Mutational analysis of a nanobody designed against a Bacteroidota transporter

The target is a transporter from Bacteroidota, or possibly one domain of it, with the sequence: MVSNDPLHGKTLEMILTQLVDHYGWPELGNRIRINCFISNPSIKSSLTFLRKTPWARQKVETLYVRMLKNRG

The starting nanobody, numbered sequentially and not by an antibody scheme, is: DVQLQASGGGSVQAGGSLRLSCVASQNNFLEPVMGWYRQVPGSQRERVALIGGTGTIYAGSVEGRFTISRDNAKNSIYLQMNNLKPEDSAVYYCRAFYNNGYWGQGTQVTVSS

Predicted starting complex, target first:
Amino acid sequence: MVSNDPLHGKTLEMILTQLVDHYGWPELGNRIRINCFISNPSIKSSLTFLRKTPWARQKVETLYVRMLKNRG
Amino acid sequence: DVQLQASGGGSVQAGGSLRLSCVASQNNFLEPVMGWYRQVPGSQRERVALIGGTGTIYAGSVEGRFTISRDNAKNSIYLQMNNLKPEDSAVYYCRAFYNNGYWGQGTQVTVSS
Repeated sequence: MVSNDPLHGKTLEMILTQLVDHYGWPELGNRIRINCFISNPSIKSSLTFLRKTPWARQKVETLYVRMLKNRG
Repeated sequence: DVQLQASGGGSVQAGGSLRLSCVASQNNFLEPVMGWYRQVPGSQRERVALIGGTGTIYAGSVEGRFTISRDNAKNSIYLQMNNLKPEDSAVYYCRAFYNNGYWGQGTQVTVSS
């Protein structure tokens, strides 16, 4: 059965990386106002925060799904 | 300040293989995700492959032909390119995702039909 879940098979690491690739850290920080995206951002520090912070992770996943819809 | 040096490009006939290398000069190579991108003249850079701590992502046009790999002991990532096609001709760049990202100097790949 083919999955329609846009997050299927994707790790948080790769979701975040694709968002950073698409928006850049400054724009990502404007869209999701958390300090790890604004002050000396990195994938490593952001993953550490997101893994401990479910509300922030959900915002990241939601933005990713929106990004996929807008890109086709 | 991070410097990334891509190498291993060259000219090859269609169907051939090349292996690209990217060596990081600084501590920022400990970033969990790195990648290969390519650019043809007149186009934007396009993502070819990403490698993280737990997985890889490939562009659809290269899946099954290209393999990204990583050797943390050598501060390096690699791109094995098999069954090369003329449309793979481009300048290839490696990238780290610290801050706004760092790009290596590119290496030219030219595939003749």

All structures and binding changes described here are computational predictions, not experimental observations.

The first step applies V33L+N100W to the starting design, which serves as the baseline until a variant improves on it. In the binder, V33 of CDR1 rests against target E13 and T17, while N100 of CDR3 only grazes target W25 and P26. Computed against the baseline, the pair is negative for binding. The variant cannot be placed on the target with confidence, so its contacts are unknown. The longer leucine may crowd the target helix, but the bulky tryptophan could equally be responsible.

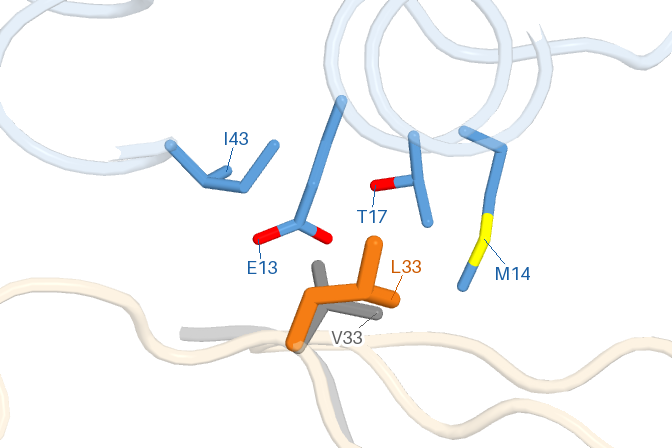
V33L overlaid on the baseline pose near target E13, M14, T17 and I43, with the old side chain in gray, the new one in orange and target residues in blue. Dashes in these pictures mark polar contacts in a single prediction; the text counts only contacts that most of the models share.

The second step is L50K+I51T+Y98V. Binder L50 and I51, in CDR2, lightly touch target M14, with L50 also brushing T17, and Y98 of CDR3 lies against target S42. Introduced into the baseline, these mutations produce a loss in predicted binding. No reliable pose emerges. A charge and a hydroxyl may suit the nonpolar methionine poorly, although the loss of the tyrosine ring cannot be separated from these changes.

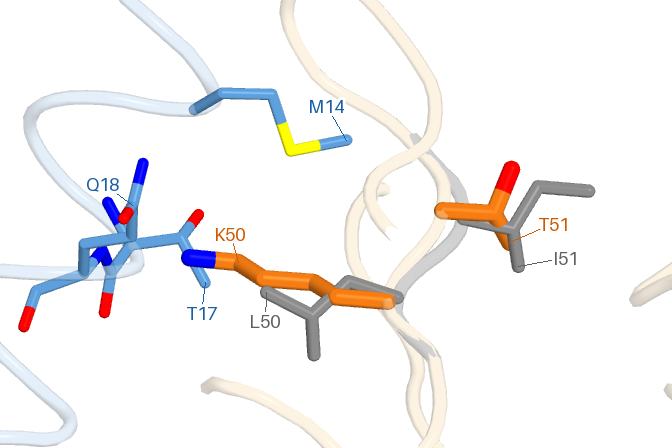
L50K+I51T overlaid on the baseline pose, with target M14, T17 and Q18.

The third step makes the single mutation G55F in CDR2, where the glycine hardly reaches target M14. Here the mutation raises predicted binding. The new ring packs against target E13, M14 and T17, and the neighboring binder residue T54 gains packing and a hydrogen bond with target T11, plus a backbone hydrogen bond to target E13. Phenylalanine probably covers exposed nonpolar surface on the helix and helps the loop settle against it. G55F is carried into the baseline.

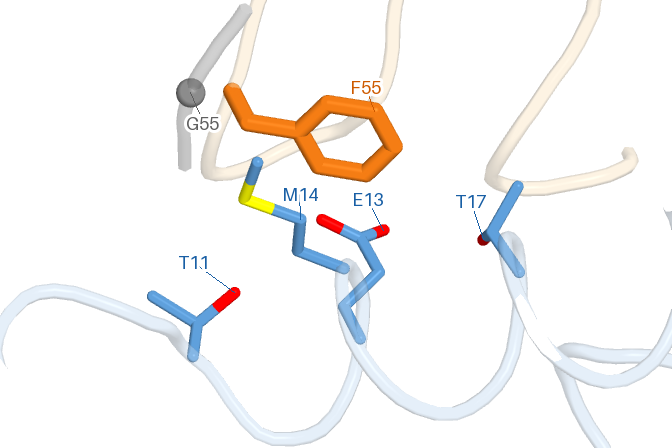
G55F with target T11, E13, M14 and T17.

The fourth step is G53Y+F55I+R95F. Binder G53, in CDR2, hydrogen-bonds through its backbone to target E13, F55 covers target E13, M14 and T17, and R95 of CDR3 forms a salt bridge with target D21. For this binder, the combination is predicted to hinder binding severely. There is no dependable structure to inspect, but phenylalanine cannot form the salt bridge and isoleucine lacks the ring just gained, so several causes are plausible.

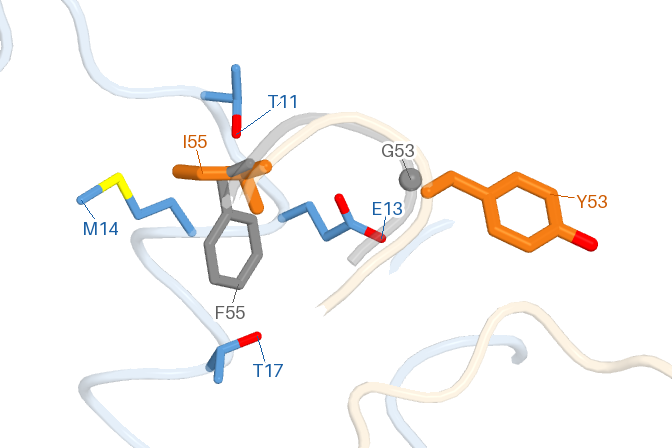
G53Y+F55I overlaid on the baseline pose, with target T11, E13, M14 and T17.

The fifth step, R95I+Y98W+N99R, lies entirely in CDR3. Binder R95 pairs with target D21, Y98 rests on target S42, and the backbone of N99 hydrogen-bonds to target W25 and to the backbone of target P41. The variant is expected to associate far less readily than the baseline. Its placement is uncertain. Depriving target D21 of a positive partner is a reasonable explanation, though the other mutations may contribute.

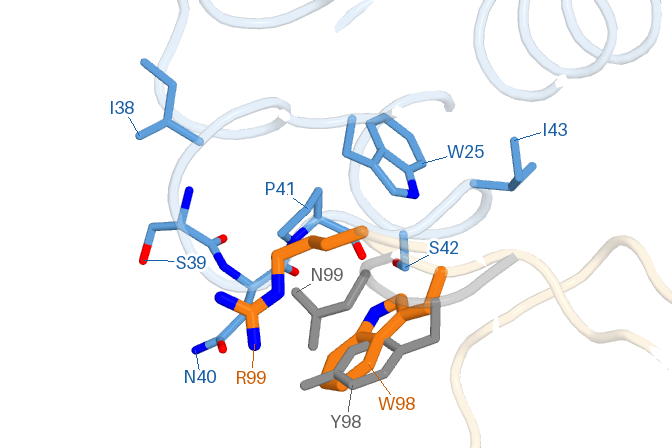
Y98W+N99R overlaid on the baseline pose, with target W25 and the stretch from I38 to I43.

The sixth step is F97G. This CDR3 phenylalanine packs against target T17, V20, D21 and I43, and its backbone hydrogen-bonds to target W25. With glycine in its place, the binder ends up with far worse predicted binding. Although no trustworthy pose results, the loss belongs to this one position. Removing the ring probably leaves a largely nonpolar patch uncovered and may also loosen the loop.

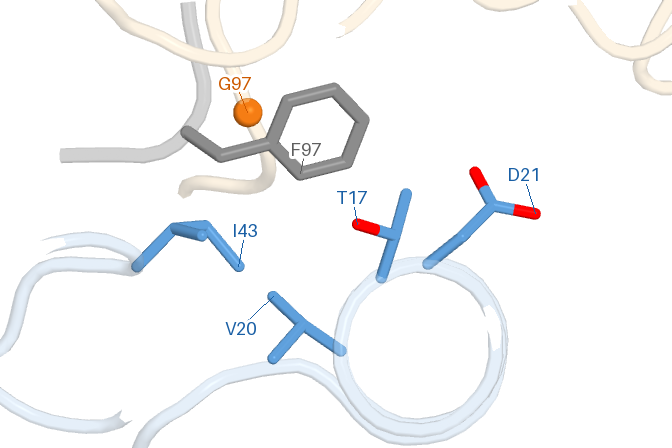
F97G with target T17, V20, D21 and I43.

The seventh step is V33P+N99R+N100G. Binder V33 contacts target E13 and T17, N99 makes backbone hydrogen bonds to target W25 and P41, and N100 now leans on target P26. Computed against the baseline, the set is strongly positive for binding. P33 keeps the valine's contacts and adds target I43, R99 retains the bond to W25 but not to P41, and G100 only skims W25. Elsewhere, binder P32 loses contact with target I43 and K44, and binder F97 with I43. Proline may stiffen CDR1 in a favorable shape while glycine lets CDR3 turn more easily, but no mutation can be credited alone. All three join G55F in the baseline.

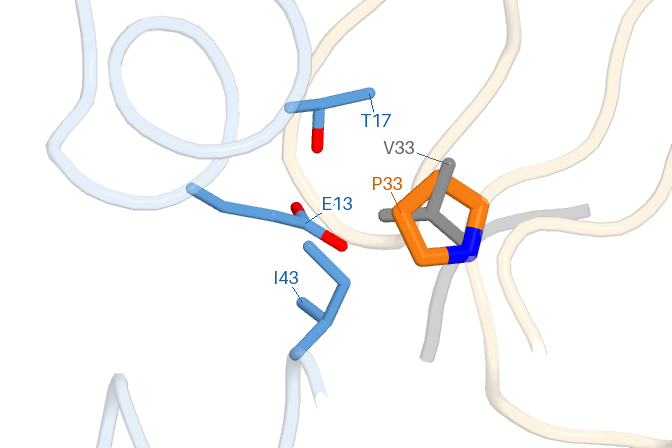
V33P with target E13, T17 and I43.

The eighth step is G52R+F97G+R99Q. Binder G52, in CDR2, is in marginal contact with target E13, F97 covers target T17, V20 and D21, and the R99 backbone bonds to target W25. Introduced into the baseline, the mutations produce a large loss in modelled binding. The binding geometry is unresolved. Because F97G was very damaging by itself, it may account for this result, which says little about the other two mutations.

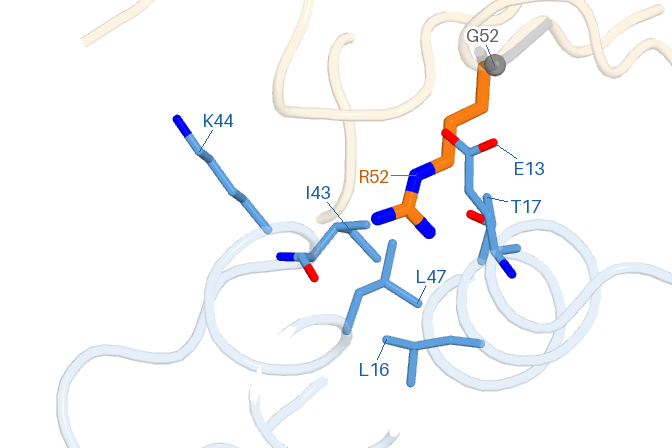
G52R overlaid on the baseline pose, with target E13, L16, T17, I43, K44 and L47.

The ninth step, F97W, enlarges the ring that sits on target T17, V20 and D21. Here the mutation sharply lowers predicted binding. Tryptophan keeps those contacts and reaches target I43, but binder P33 loses its packing on target E13 and binder R99 its backbone bond to target W25. The larger ring seems to displace neighboring parts of the interface. Together with F97G, this suggests a site closely matched to the size of phenylalanine.

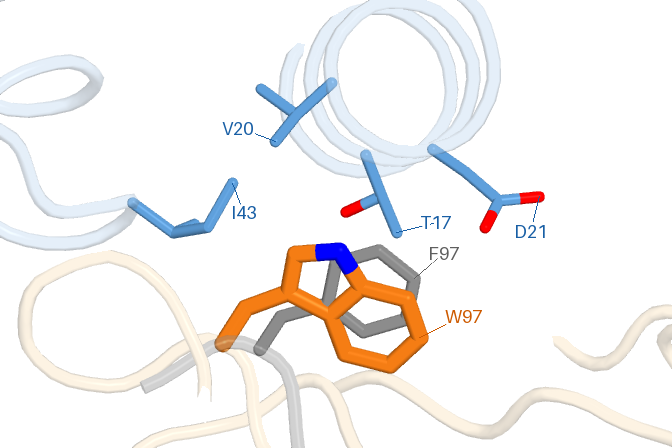
F97W with target T17, V20, D21 and I43.

The tenth step is L50N+G53I+R95G. Binder L50 just reaches target T17, G53 makes its backbone bond to target E13, and R95 pairs with target D21. For this binder, the set greatly hinders computed binding. No pose can be assigned with confidence. Like the earlier replacements of R95, this one removes a salt bridge and accompanies a large loss, although none is tested alone. A branched isoleucine may also strain the loop at position 53.

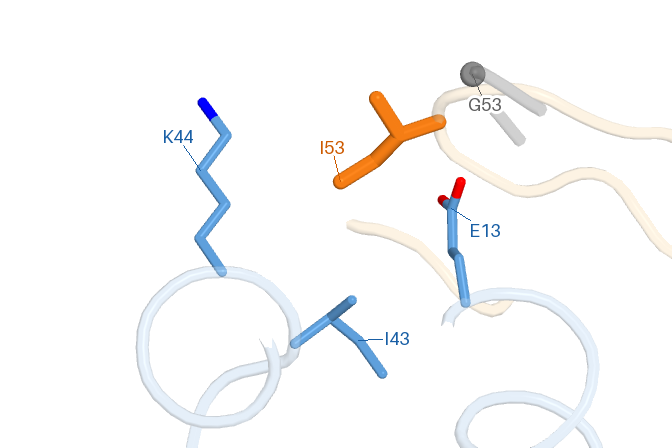
G53I with target E13, I43 and K44.

The eleventh step is G53D+T54D+R99G. The backbones of binder G53 and T54 bond to target E13, and that of R99 to target W25; T54 also packs on target T11 and makes side-chain hydrogen bonds to T11 and E13. The variant is predicted to associate about as readily as the baseline, which is retained. The backbone bonds and the T11 contacts survive, but position 54 loses its side-chain bond to E13, and both aspartates put negative charge near that glutamate. The tolerance may reflect how much these positions work through their backbones, though opposing effects could also cancel.

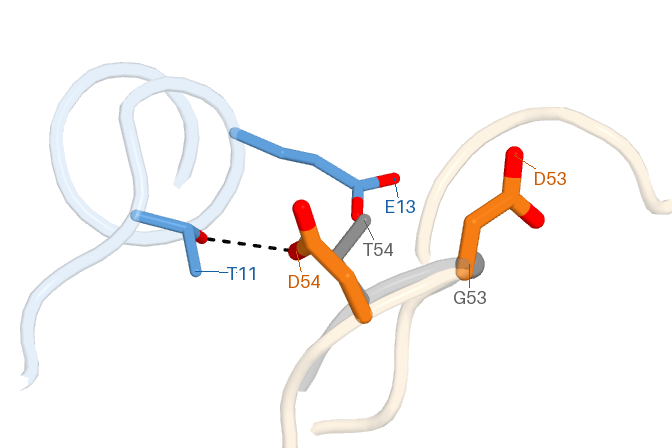
G53D+T54D with target T11 and E13.

The twelfth step is F55H+I57V, both in CDR2. Binder F55 lies across target E13, M14 and T17, and I57 against target M14 and Q18. With this pair, the binder ends up binding far worse in the prediction. H55 packs only on target T11, V57 keeps M14 but loses Q18, and binder T54 gives up its T11 contacts and its backbone bond to E13. A more polar ring and a shorter aliphatic chain probably cover the surface around the methionine too poorly to hold the loop in place.

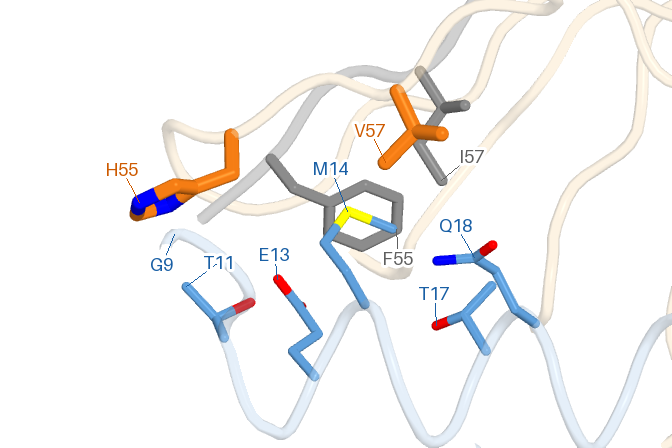
F55H+I57V with target G9, T11, E13, M14, T17 and Q18.

The thirteenth step is L50S+F55L+F97Y. All three binder residues meet target T17: L50 faintly, F55 along with target E13 and M14, and F97 along with target V20 and D21. Computed against the baseline, the combination is strongly negative for binding. Without a credible pose, contacts cannot explain the loss. Leucine lacks a flat aromatic face and tyrosine adds a hydroxyl at an apparently snug site, so even these conservative exchanges may be costly.

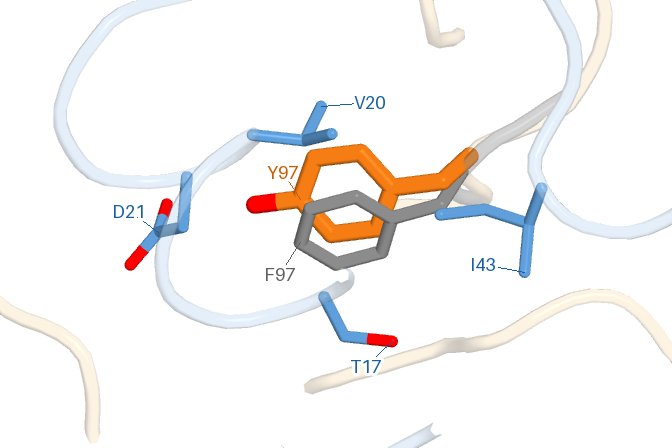
F97Y overlaid on the baseline pose, with target T17, V20, D21 and I43.

The fourteenth step is P33V+G53K+R99D. Binder P33 packs against target E13, T17 and I43, while the backbones of G53 and R99 bond to target E13 and W25, respectively. Introduced into the baseline, the mutations produce a steep loss in predicted binding. The restored valine lacks the contact with target I43, which returns to binder P32. K53 keeps the backbone bond but forms no salt bridge with E13, and D99 bonds to the backbone of target P41 in place of W25. This partial return to the starting arrangement is consistent with a role for P33, without isolating it.

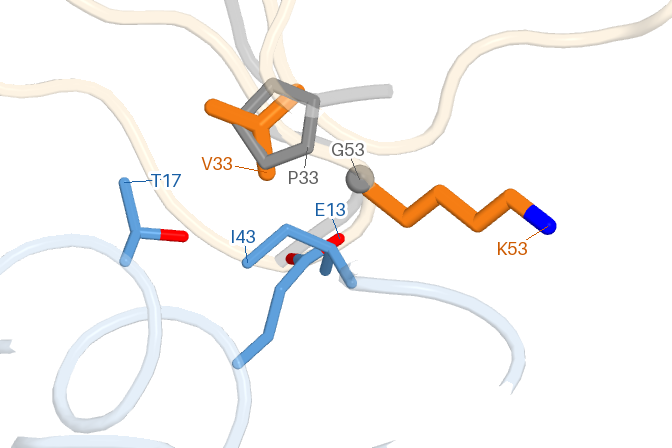
P33V+G53K with target E13, T17 and I43.

The fifteenth step is G53S+T54D. Binder G53 holds target E13 through its backbone alone, whereas T54 packs on target T11 and hydrogen-bonds to both T11 and E13. Here the pair raises predicted binding. S53 keeps the backbone bond and adds a side-chain hydrogen bond to E13. D54 retains the T11 contacts and its backbone bond, but trades the side-chain bond to E13 for a nearby like charge. Since T54D also appears in the neutral eleventh step, the serine hydroxyl is the likelier source of the gain, although that variant differs at position 99 too. Both mutations enter the baseline.

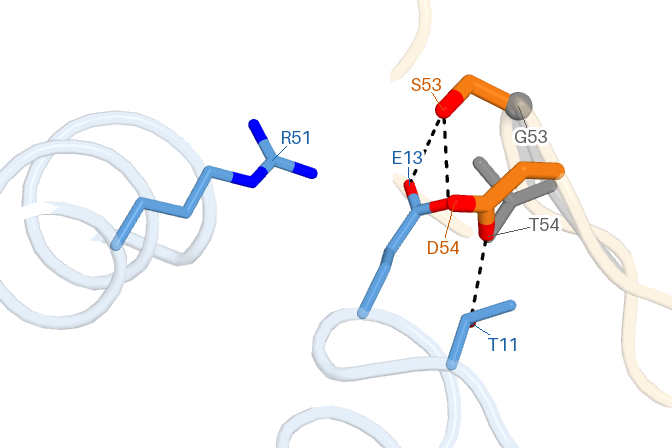
G53S+T54D with target T11, E13 and R51.

The sixteenth step is S53R+F55H. Binder S53 bonds to target E13 through both backbone and side chain, and F55 packs against target E13, M14 and T17. For this binder, the pair is expected to hinder binding greatly. R53 keeps only the backbone bond and brings positive charge close to target R51. H55 packs on M14 alone, and binder D54 loses its T11 contacts and its backbone bond to E13. Position 54 loses these contacts in both variants carrying F55H, which suggests that phenylalanine supports the adjoining loop.

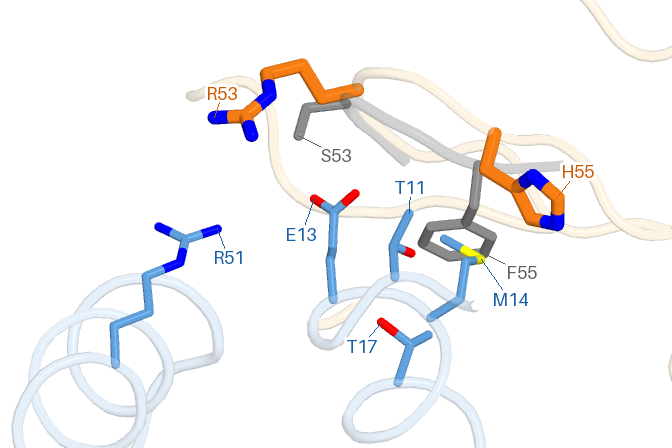
S53R+F55H with target T11, E13, M14, T17 and R51.

The best design overall comes from the fifteenth step and carries V33P+G53S+T54D+G55F+N99R+N100G. It has a confidently modelled interface and is predicted to bind far better than the starting nanobody. Its sequence is: DVQLQASGGGSVQAGGSLRLSCVASQNNFLEPPMGWYRQVPGSQRERVALIGSDFTIYAGSVEGRFTISRDNAKNSIYLQMNNLKPEDSAVYYCRAFYRGGYWGQGTQVTVSS

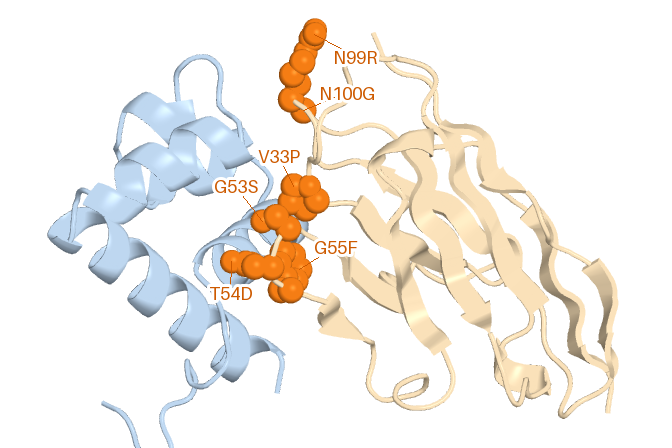
The whole final complex, with the target in pale blue, the binder in pale orange and the side chains that differ from the start as orange spheres.

The predictions favor a binder that covers the target's helical surface around M14, T17, V20 and I43 with closely fitting nonpolar side chains. The clearest evidence, from single mutations, is for phenylalanine at binder positions 55 and 97. Proline at 33 and isoleucine at 57 complete this surface, though their support comes from combined mutations.

Around that packing, the favored design gives the target's acidic residues polar partners. Target D21 takes salt bridges from binder R95 and framework R47 and a hydrogen bond from framework Y37, the two framework residues being untested. Target E13 accepts hydrogen bonds from the CDR2 backbone and from a small hydroxyl side chain at binder position 53. Either threonine or aspartate at 54 can engage target T11, and position 99 meets target W25 through its backbone, with no clear need for arginine. The predictions argue against removing or enlarging the ring at 97 and, less directly, against replacing R95, exchanging F55 for histidine or an aliphatic residue, or putting a bulky or positively charged side chain at 53.